# Fitting an antibody to a YkuS family protein

How can an antibody grip a surface where greasy side chains, acidic groups and exposed backbone lie side by side? Covering nonpolar atoms is generally favorable, but a polar group stripped of water needs a new partner. That is the problem posed by this site on a YkuS family protein from an unclassified Ammoniphilus.

The target sequence, possibly one domain of the protein: MPTIAIEQSLREVEKYLRSNGMNVVGIGTNAASDADAFVISGMDQNVMGFAEAATGSPVINAEGKTPEQILRQINHAIPHH

The starting antibody Fv: VH: EVKLDETGGGLVQPGRPMKLSCVASGFTFSFHFMNWVRQSPEKGLEWVAQIAPDVNLYETYYSDSVKGRFTISRDDSKSSVYLQMNNLRAEDMGIYYCTSKIKNNYYWGQGTLVTVSA VL: DVVMTQTPLSLPVSLGDQASISCRSSQSLVYYFGIILLHWYLQKPGQSPKLLIYKVSNRFSGVPDRFSGSGSGTDFTLKISRVEAEDLGVYFCSQRLQNSTTFGGGTKLEIK

Structure prediction before any mutation:
């Protein structure tokens, strides 16, 4: 089960990812520093800085994307097999 | 298996340029930050430069010791990262590693030696 | 600019001894959300550095439990409870606080 760190403001995306078998954690938690991917709004430089410095895991910008598009990007970025 | 393979090092005179390359495999290169780190006997390990992936707009970062002289770049279609080093100085001598954090591991290549000698 | 001061520079030991290596930063390493990106590496002769401990105290996969990391704020310690021959080499700490990573100067663990 992939662990996805997400910005708190992205509630609709969070709900969708959970319903599709993802373990979703908040960016402000210890679990986020080991996440398989980050989903951010692209507008919060503090969150982008944390994701870059802490993890090296893929960072997906949710701006202008549907939850379905974000899930497809996650699945492309993180092999499930 | 993750693999990072640096090339392009060698002997260079002060003031001359040199370009390093690193070919990566075993992970989705286009989604990860890539770094150059160098090591010398006098200064030990020094981070040199970093380049962000496409989703972070390929933003670049440099240590103060190389700003204005070195340029990091990447070609995601070739899974490669590059370091263009201009106006090389004696203090730039050392082993240059390409590195990346992938999940909970920090991967380092084998390194390529840069010797700066008059 | 964060300066990492690592002591001692050389640590001669007999096999089976305890070893303790210190890393001190010029400013607090507490990052956003309380995370401390302080890592330890071992570099054996002729090899590139290998990750040993990440985020202060987490042992990387395959690292023996005789290695432990601790610390907070500006002062960090790596301990080896019983030194074995495969532990010899140069130990480095590293930090990431914002846009740059800096490394300690290294500690050579060697036989007396």
């Amino acid at each position: 089960m992939p662990t996805i760190a997400i910005e708190q403001s992205l509630r609709e995306v969070e709900k969708y990812l959970r319903s599709n078998g993802m373990n979703v954690v908040g960016i402000g938690t210890n679990a986020a520093s080991d996440a398989d991917a980050f989903v951010i709004s692209g507008m919060d430089q503090n969150v982008m800085g944390f994701a870059e410095a802490a993890t090296g895991s893929p960072v997906i910008n949710a701006e202008g994307k549907t939850p379905e598009q974000i899930l497809r990007q996650i699945n492309h970025a993180i092999p499930h097999h | 298996e993750v693999k990072l393979d640096e090339t392009g090092g060698g002997l260079v005179q002060p003031g001359r340029p040199m370009k390093l390359s690193c070919v990566a495999s075993g992970f989705t290169f286009s989604f990860h930050f890539m770094n150059w780190v160098r090591q010398s006997p006098e200064k030990g390990l020094e981070w040199v430069a970093q380049i962000a992936p496409d989703v972070n707009l390929y933003e670049t970062y440099y240590s103060d010791s190389v700003k204005g002289r070195f340029t990091i770049s990447r070609d995601d279609s070739k899974s490669s990262v590059y370091l263009q080093m201009n106006n090389l100085r004696a203090e730039d001598m050392g082993i240059y590693y390409c590195t990346s954090k992938i999940k909970n591991n920090y991967y380092w290549g084998q390194g390529t030696l840069v010797t700066v000698s008059a | 600019d964060v300066v990492m001061t690592q002591t001692p520079l050389s640590l001669p030991v007999s096999l089976g001894d305890q070893a303790s290596i210190s890393c001190r930063s010029s400013q607090s390493l507490v990052y956003y959300f309380g995370i401390i990106l302080l890592h330890w590496y071992l570099q054996k002769p002729g090899q590139s550095p290998k990750l040993l401990i990440y985020k202060v105290s987490n042992r990387f996969s395959g690292v023996p439990d005789r290695f432990s990391g601790s610390g907070s704020g500006t002062d960090f310690t790596l301990k080896i409870s019983r030194v074995e021959a495969e532990d010899l080499g140069v130990y480095f700490c590293s930090q990431r606080l914002q846009n740059s990573t800096t490394f300690g100067g290294g500690t050579k663990l060697e036989i007396k």

The structures and changes in binding described here are all predictions, and none is a measurement. Numbering is sequential along each chain.

At the start, the light chain covers the target's helical stretch around Phe50, Ala53 and Ala54. The heavy chain lies along target Gly56 and Pro58 and reaches His76, and both chains meet target Glu52. Each step alters the best design so far and is judged against it.

## Light-chain Arg96Leu

Light-chain Arg96, in CDR-L3, forms a salt bridge with target Glu52 and rests against Ala53. Can leucine take its place?

The substitution is expected to hurt and is dropped. No reliable pose emerges, but leucine cannot pair with a carboxylate, so the missing salt bridge is a likely cause.

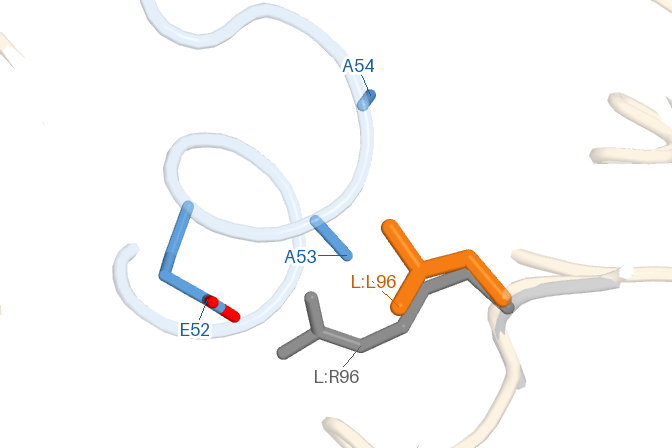
Light-chain Arg96Leu near target Glu52, Ala53 and Ala54, with the old side chain gray, the new one orange and target residues blue. Throughout, dashed lines are the polar contacts of just the one model drawn; the text follows the consensus of the predictions, so the two can differ.

## Heavy-chain Val55Asn and Asn56Pro

In CDR-H2, heavy-chain Val55 grazes target Val59, and heavy-chain Asn56 lies against target Met48. What happens when they become asparagine and proline?

Predicted binding hardly moves, and the pair is set aside. Both new residues only brush target Asn61, the proline also Glu63. Heavy-chain Phe31 gains contacts, while light-chain Lys55 loses a hydrogen bond to target Ser33. Gains and losses may cancel.

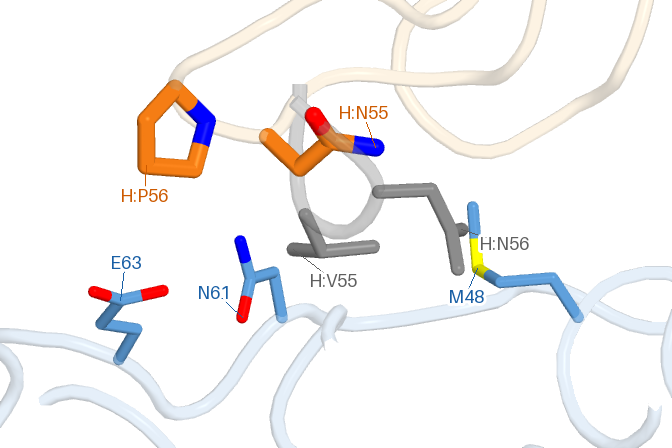
Heavy-chain Val55Asn and Asn56Pro with target Met48, Asn61 and Glu63.

## Light-chain Gln98Arg

Light-chain Gln98, in CDR-L3, has no lasting contact with the target. Does arginine there matter?

It is expected to hurt, so glutamine stays. The variant has no dependable pose, and the contacts offer no explanation.

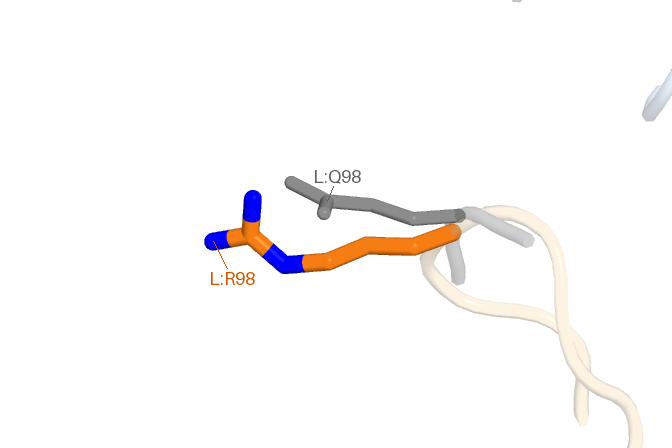
Light-chain Gln98Arg, with no target residue close enough to be drawn.

## Heavy-chain Ser30Glu

Heavy-chain Ser30, in CDR-H1, also lacks a steady partner. What does a longer, acidic side chain do?

Glutamate is expected to help greatly, and this becomes the best design so far. It hydrogen-bonds to target His76, probably bridging a gap too wide for serine. Neighboring heavy-chain Phe31 adds packing against target Val59 and Ile60 and a backbone hydrogen bond with Val59. The gain comes even though light-chain Lys55 loses its bonds to target Ser33 and Asp34.

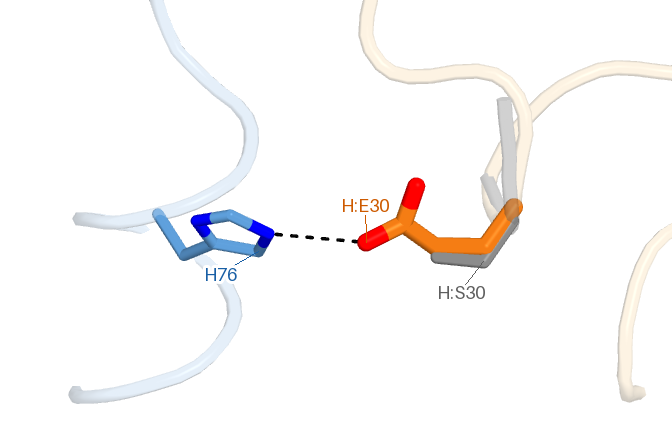
Heavy-chain Ser30Glu beside target His76.

## Heavy-chain Pro53Asp

Heavy-chain Pro53, in CDR-H2, sits against target Val59. How does aspartate fare there?

It is expected to hurt badly and is discarded. With no trustworthy pose, the reason is an inference: a charge beside valine is costly to bury, and proline's ring may also shape the loop.

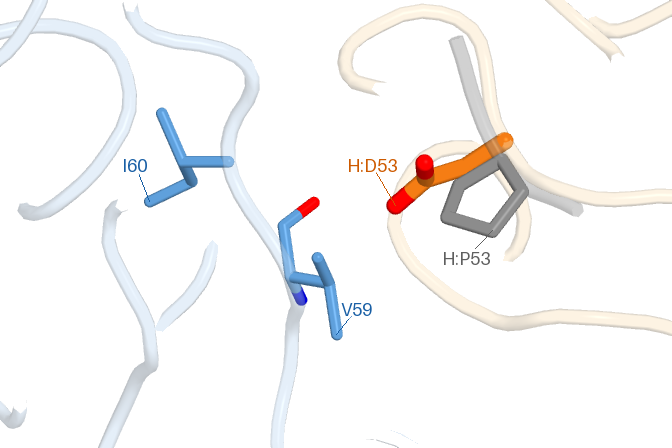
Heavy-chain Pro53Asp near target Val59 and Ile60.

## Heavy-chain Phe33Thr and Leu57Asn

Heavy-chain Phe33 leans on target Glu52, while heavy-chain Leu57 has no regular contact. What follows from making both polar, as threonine and asparagine?

Together they are expected to hurt, and neither is kept. Threonine keeps touching target Glu52 and adds a hydrogen bond to it, while asparagine skims Met43 and Gln45. Heavy-chain Phe31, however, loses its hold on target Val59 and Ile60. A new hydrogen bond does not guarantee a better interface, though neither substitution can be blamed alone.

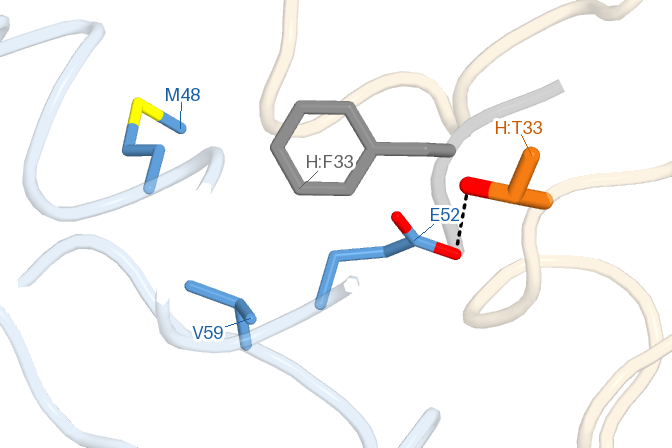
Heavy-chain Phe33Thr with target Met48, Glu52 and Val59.

## Light-chain Leu37Ile

Light-chain Leu37, in CDR-L1, touches target Ala53. Is its isomer, isoleucine, an equivalent?

This small change is expected to hurt severely, so leucine remains. No convincing pose is found. Isoleucine branches closer to the backbone, which may spoil a snug fit against the helix.

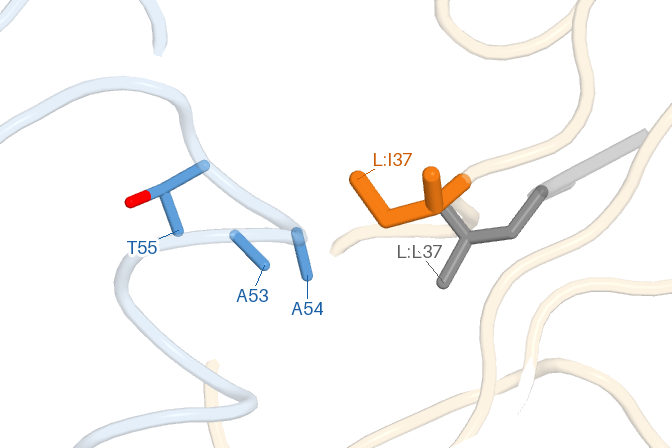
Light-chain Leu37Ile near target Ala53, Ala54 and Thr55.

## Heavy-chain Phe31His

Heavy-chain Phe31 contacts target Pro58, Val59, Ile60, Gln73, His76 and Ala77, and its backbone bonds to Val59. Can histidine's ring do the same job?

The prediction is that it hurts a great deal, and phenylalanine is retained. The variant yields no credible pose. A smaller, more polar ring probably suits this largely nonpolar patch poorly.

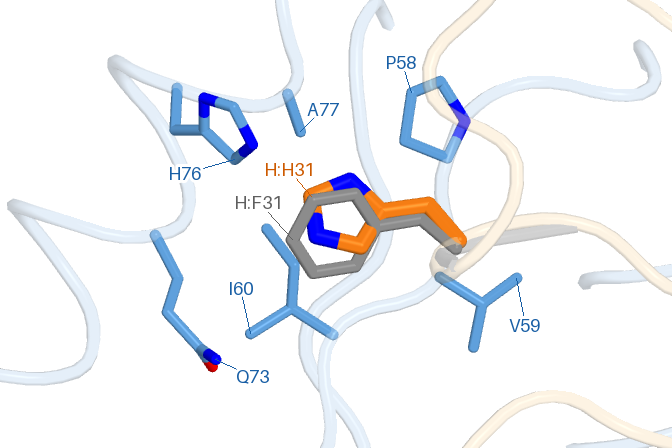
Heavy-chain Phe31His among target Pro58, Val59, Ile60, Gln73, His76 and Ala77.

## Heavy-chain Lys101Met

Heavy-chain Lys101, in CDR-H3, hydrogen-bonds to the backbone of target Ala53 and lies along Thr55 and Gly56. What if it becomes methionine?

The change is expected to help and is carried forward. Methionine gives up the hydrogen bond but keeps the packing, plausibly sparing the cost of burying a charge. Heavy-chain Val55, Leu57 and Lys103 gain contacts with target Val59, Met43 and Asp36, respectively, while heavy-chain Phe31 lets go of target Val59 and Gln73.

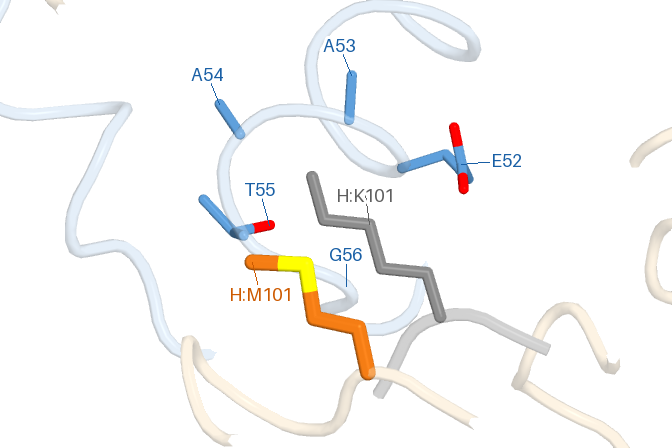
Heavy-chain Lys101Met alongside target Glu52 through Gly56.

## Heavy-chain Asn56Gln

Heavy-chain Asn56 still rests on target Met48. Does glutamine's extra carbon make a difference?

It is expected neither to help nor to hurt appreciably, so asparagine stays. Glutamine meets the same methionine, and heavy-chain Leu57 slips off target Met43. The added length seems to find no new partner.

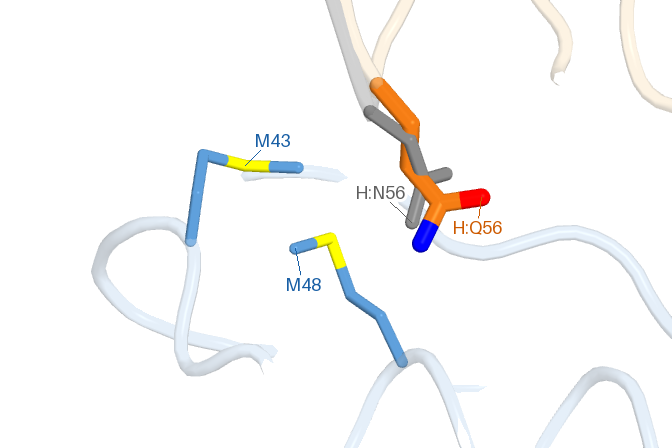
Heavy-chain Asn56Gln with target Met43 and Met48.

## Heavy-chain Met101Tyr

Heavy-chain Met101 covers target Thr55 and Gly56. How does tyrosine compare?

The expected effect is about neutral, and methionine is kept. Tyrosine reaches target Ala53 as well, but heavy-chain His32 and Val55 lose their packing on target Pro58 and Val59. With both neutral residues faring similarly, shedding lysine's charge may matter more than exact shape.

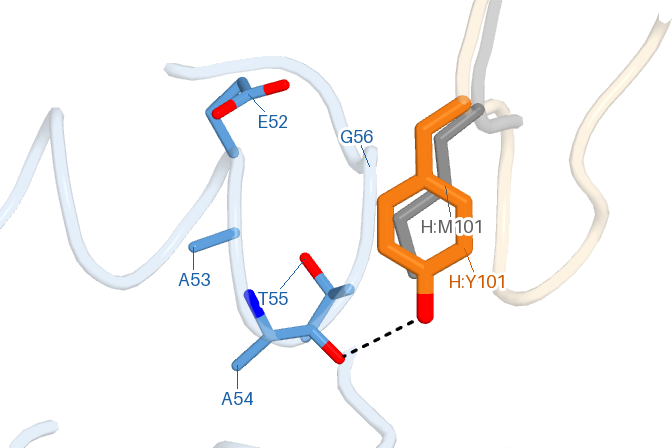
Heavy-chain Met101Tyr alongside target Glu52 through Gly56.

## Heavy-chain Val55Ile and light-chain Tyr32Gln

Heavy-chain Val55 now presses on target Val59, and light-chain Tyr32 on target Phe50. What comes of isoleucine at the first and glutamine at the second?

The pair is expected to help, and both enter the best design so far. Isoleucine spreads across target Val59, Ile60 and Asn61, while glutamine maintains the Phe50 contact. Heavy-chain Thr28 shifts its hydrogen bond from the backbone of target Ala77 to that of His76. Broader coverage of the strand is a plausible reason, but neither substitution is tested alone.

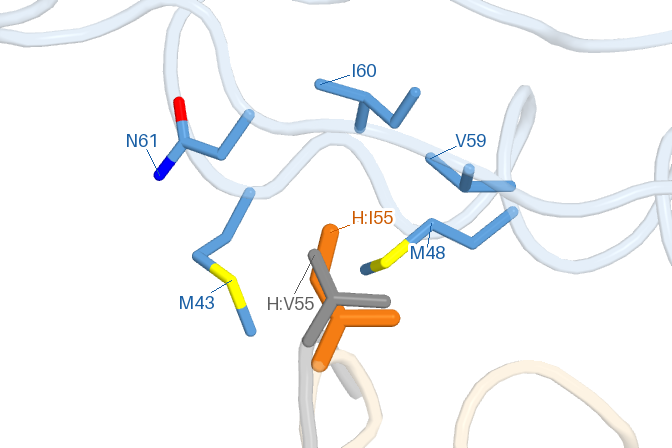
Heavy-chain Val55Ile with target Met43, Met48, Val59, Ile60 and Asn61.

## Heavy-chain Asn104His and light-chain Ile35Val

Heavy-chain Asn104 hydrogen-bonds to target Asp34 and, backbone to backbone, to Thr55. Light-chain Ile35 touches target Ser33 and Phe50. Do histidine and valine shift the balance?

Little change is expected, and the pair is not adopted. Both preserve the old contacts, and histidine adds a bond to the backbone of target Ser33. Light-chain Lys55 trades its bond to target Ala54 for links to Ser33 and Asp34. These exposed polar contacts may merely replace bonds to water.

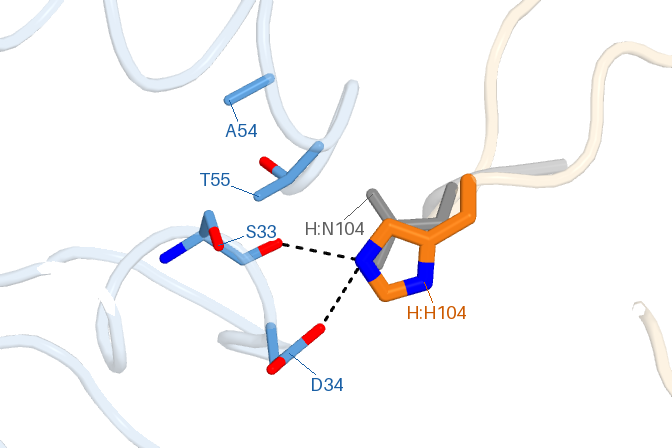
Heavy-chain Asn104His with target Ser33, Asp34, Ala54 and Thr55.

## Light-chain Leu37Asp

Light-chain Leu37 now covers both target Ala53 and Ala54. What does aspartate do here?

It is expected to hurt sharply and is rejected. Aspartate scarcely reaches target Ala53, and heavy-chain Gln50 loses its hydrogen bond to target Glu52. Taken with the isoleucine result, this suggests that the alanines call for both leucine's nonpolar character and its shape.

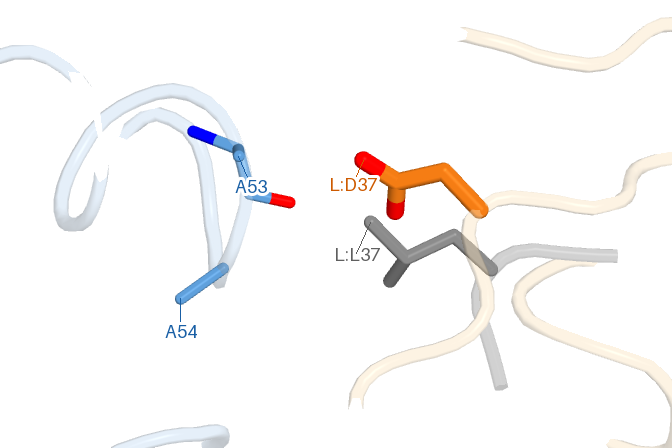
Light-chain Leu37Asp beside target Ala53 and Ala54.

## Light-chain Ile35Asn and Lys55Leu

Light-chain Ile35 lies against target Ser33 and Phe50, while light-chain Lys55 bonds to the backbone of target Ser33 and Ala54. What if the first becomes asparagine and the second leucine?

This combination is expected to hurt heavily and is left behind. Asparagine retains only target Phe50, and leucine touches Ala54 without either hydrogen bond. An amide is a poor match for an aromatic face, and leucine cannot satisfy backbone carbonyls, so either or both may be responsible.

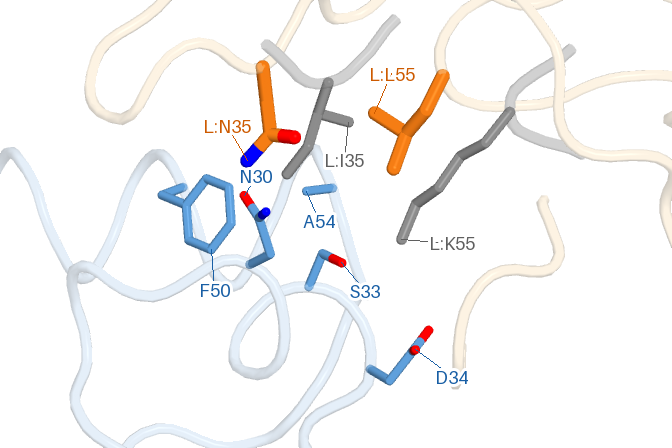
Light-chain Ile35Asn and Lys55Leu with target Asn30, Ser33, Asp34, Phe50 and Ala54.

## What does this target want?

The best design overall carries heavy-chain Ser30Glu, Val55Ile and Lys101Met with light-chain Tyr32Gln. It is predicted to bind far better than the start, with a confidently modelled interface.

Its sequences: VH: EVKLDETGGGLVQPGRPMKLSCVASGFTFEFHFMNWVRQSPEKGLEWVAQIAPDINLYETYYSDSVKGRFTISRDDSKSSVYLQMNNLRAEDMGIYYCTSMIKNNYYWGQGTLVTVSA VL: DVVMTQTPLSLPVSLGDQASISCRSSQSLVYQFGIILLHWYLQKPGQSPKLLIYKVSNRFSGVPDRFSGSGSGTDFTLKISRVEAEDLGVYFCSQRLQNSTTFGGGTKLEIK

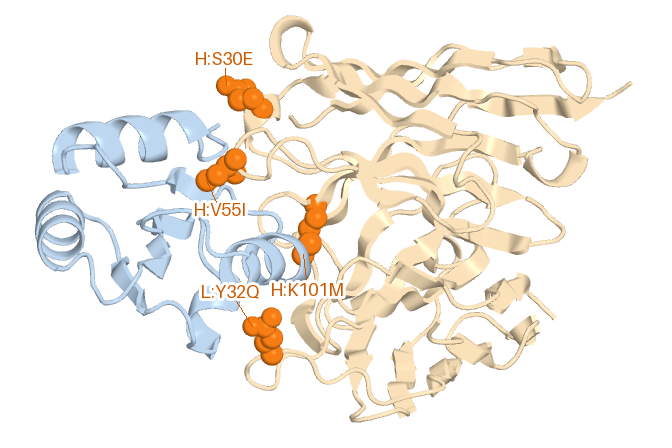
The final complex, with the target pale blue, the binder pale orange and side chains that differ from the start as orange spheres.

On the heavy chain, the predictions favor glutamate at 30 to reach target His76, phenylalanine at 31 over Pro58 and Ala77, and proline at 53. Position 101 suits an uncharged residue, methionine or tyrosine, along target Thr55 and Gly56. Isoleucine at heavy-chain 55 covers the target's strand, although its support comes only in company with light-chain Gln32.

On the light chain, they favor leucine at 37 against target Ala53 and Ala54, and arginine at 96, which joins heavy-chain Gln50 in meeting target Glu52. More tentatively, they favor isoleucine or valine at light-chain 35 beside target Phe50, and lysine at light-chain 55 to bond with the target's backbone.

They disfavor aspartate against the nonpolar patches, histidine at heavy-chain 31, isoleucine at light-chain 37, arginine at light-chain 98 and the loss of the salt bridge to target Glu52.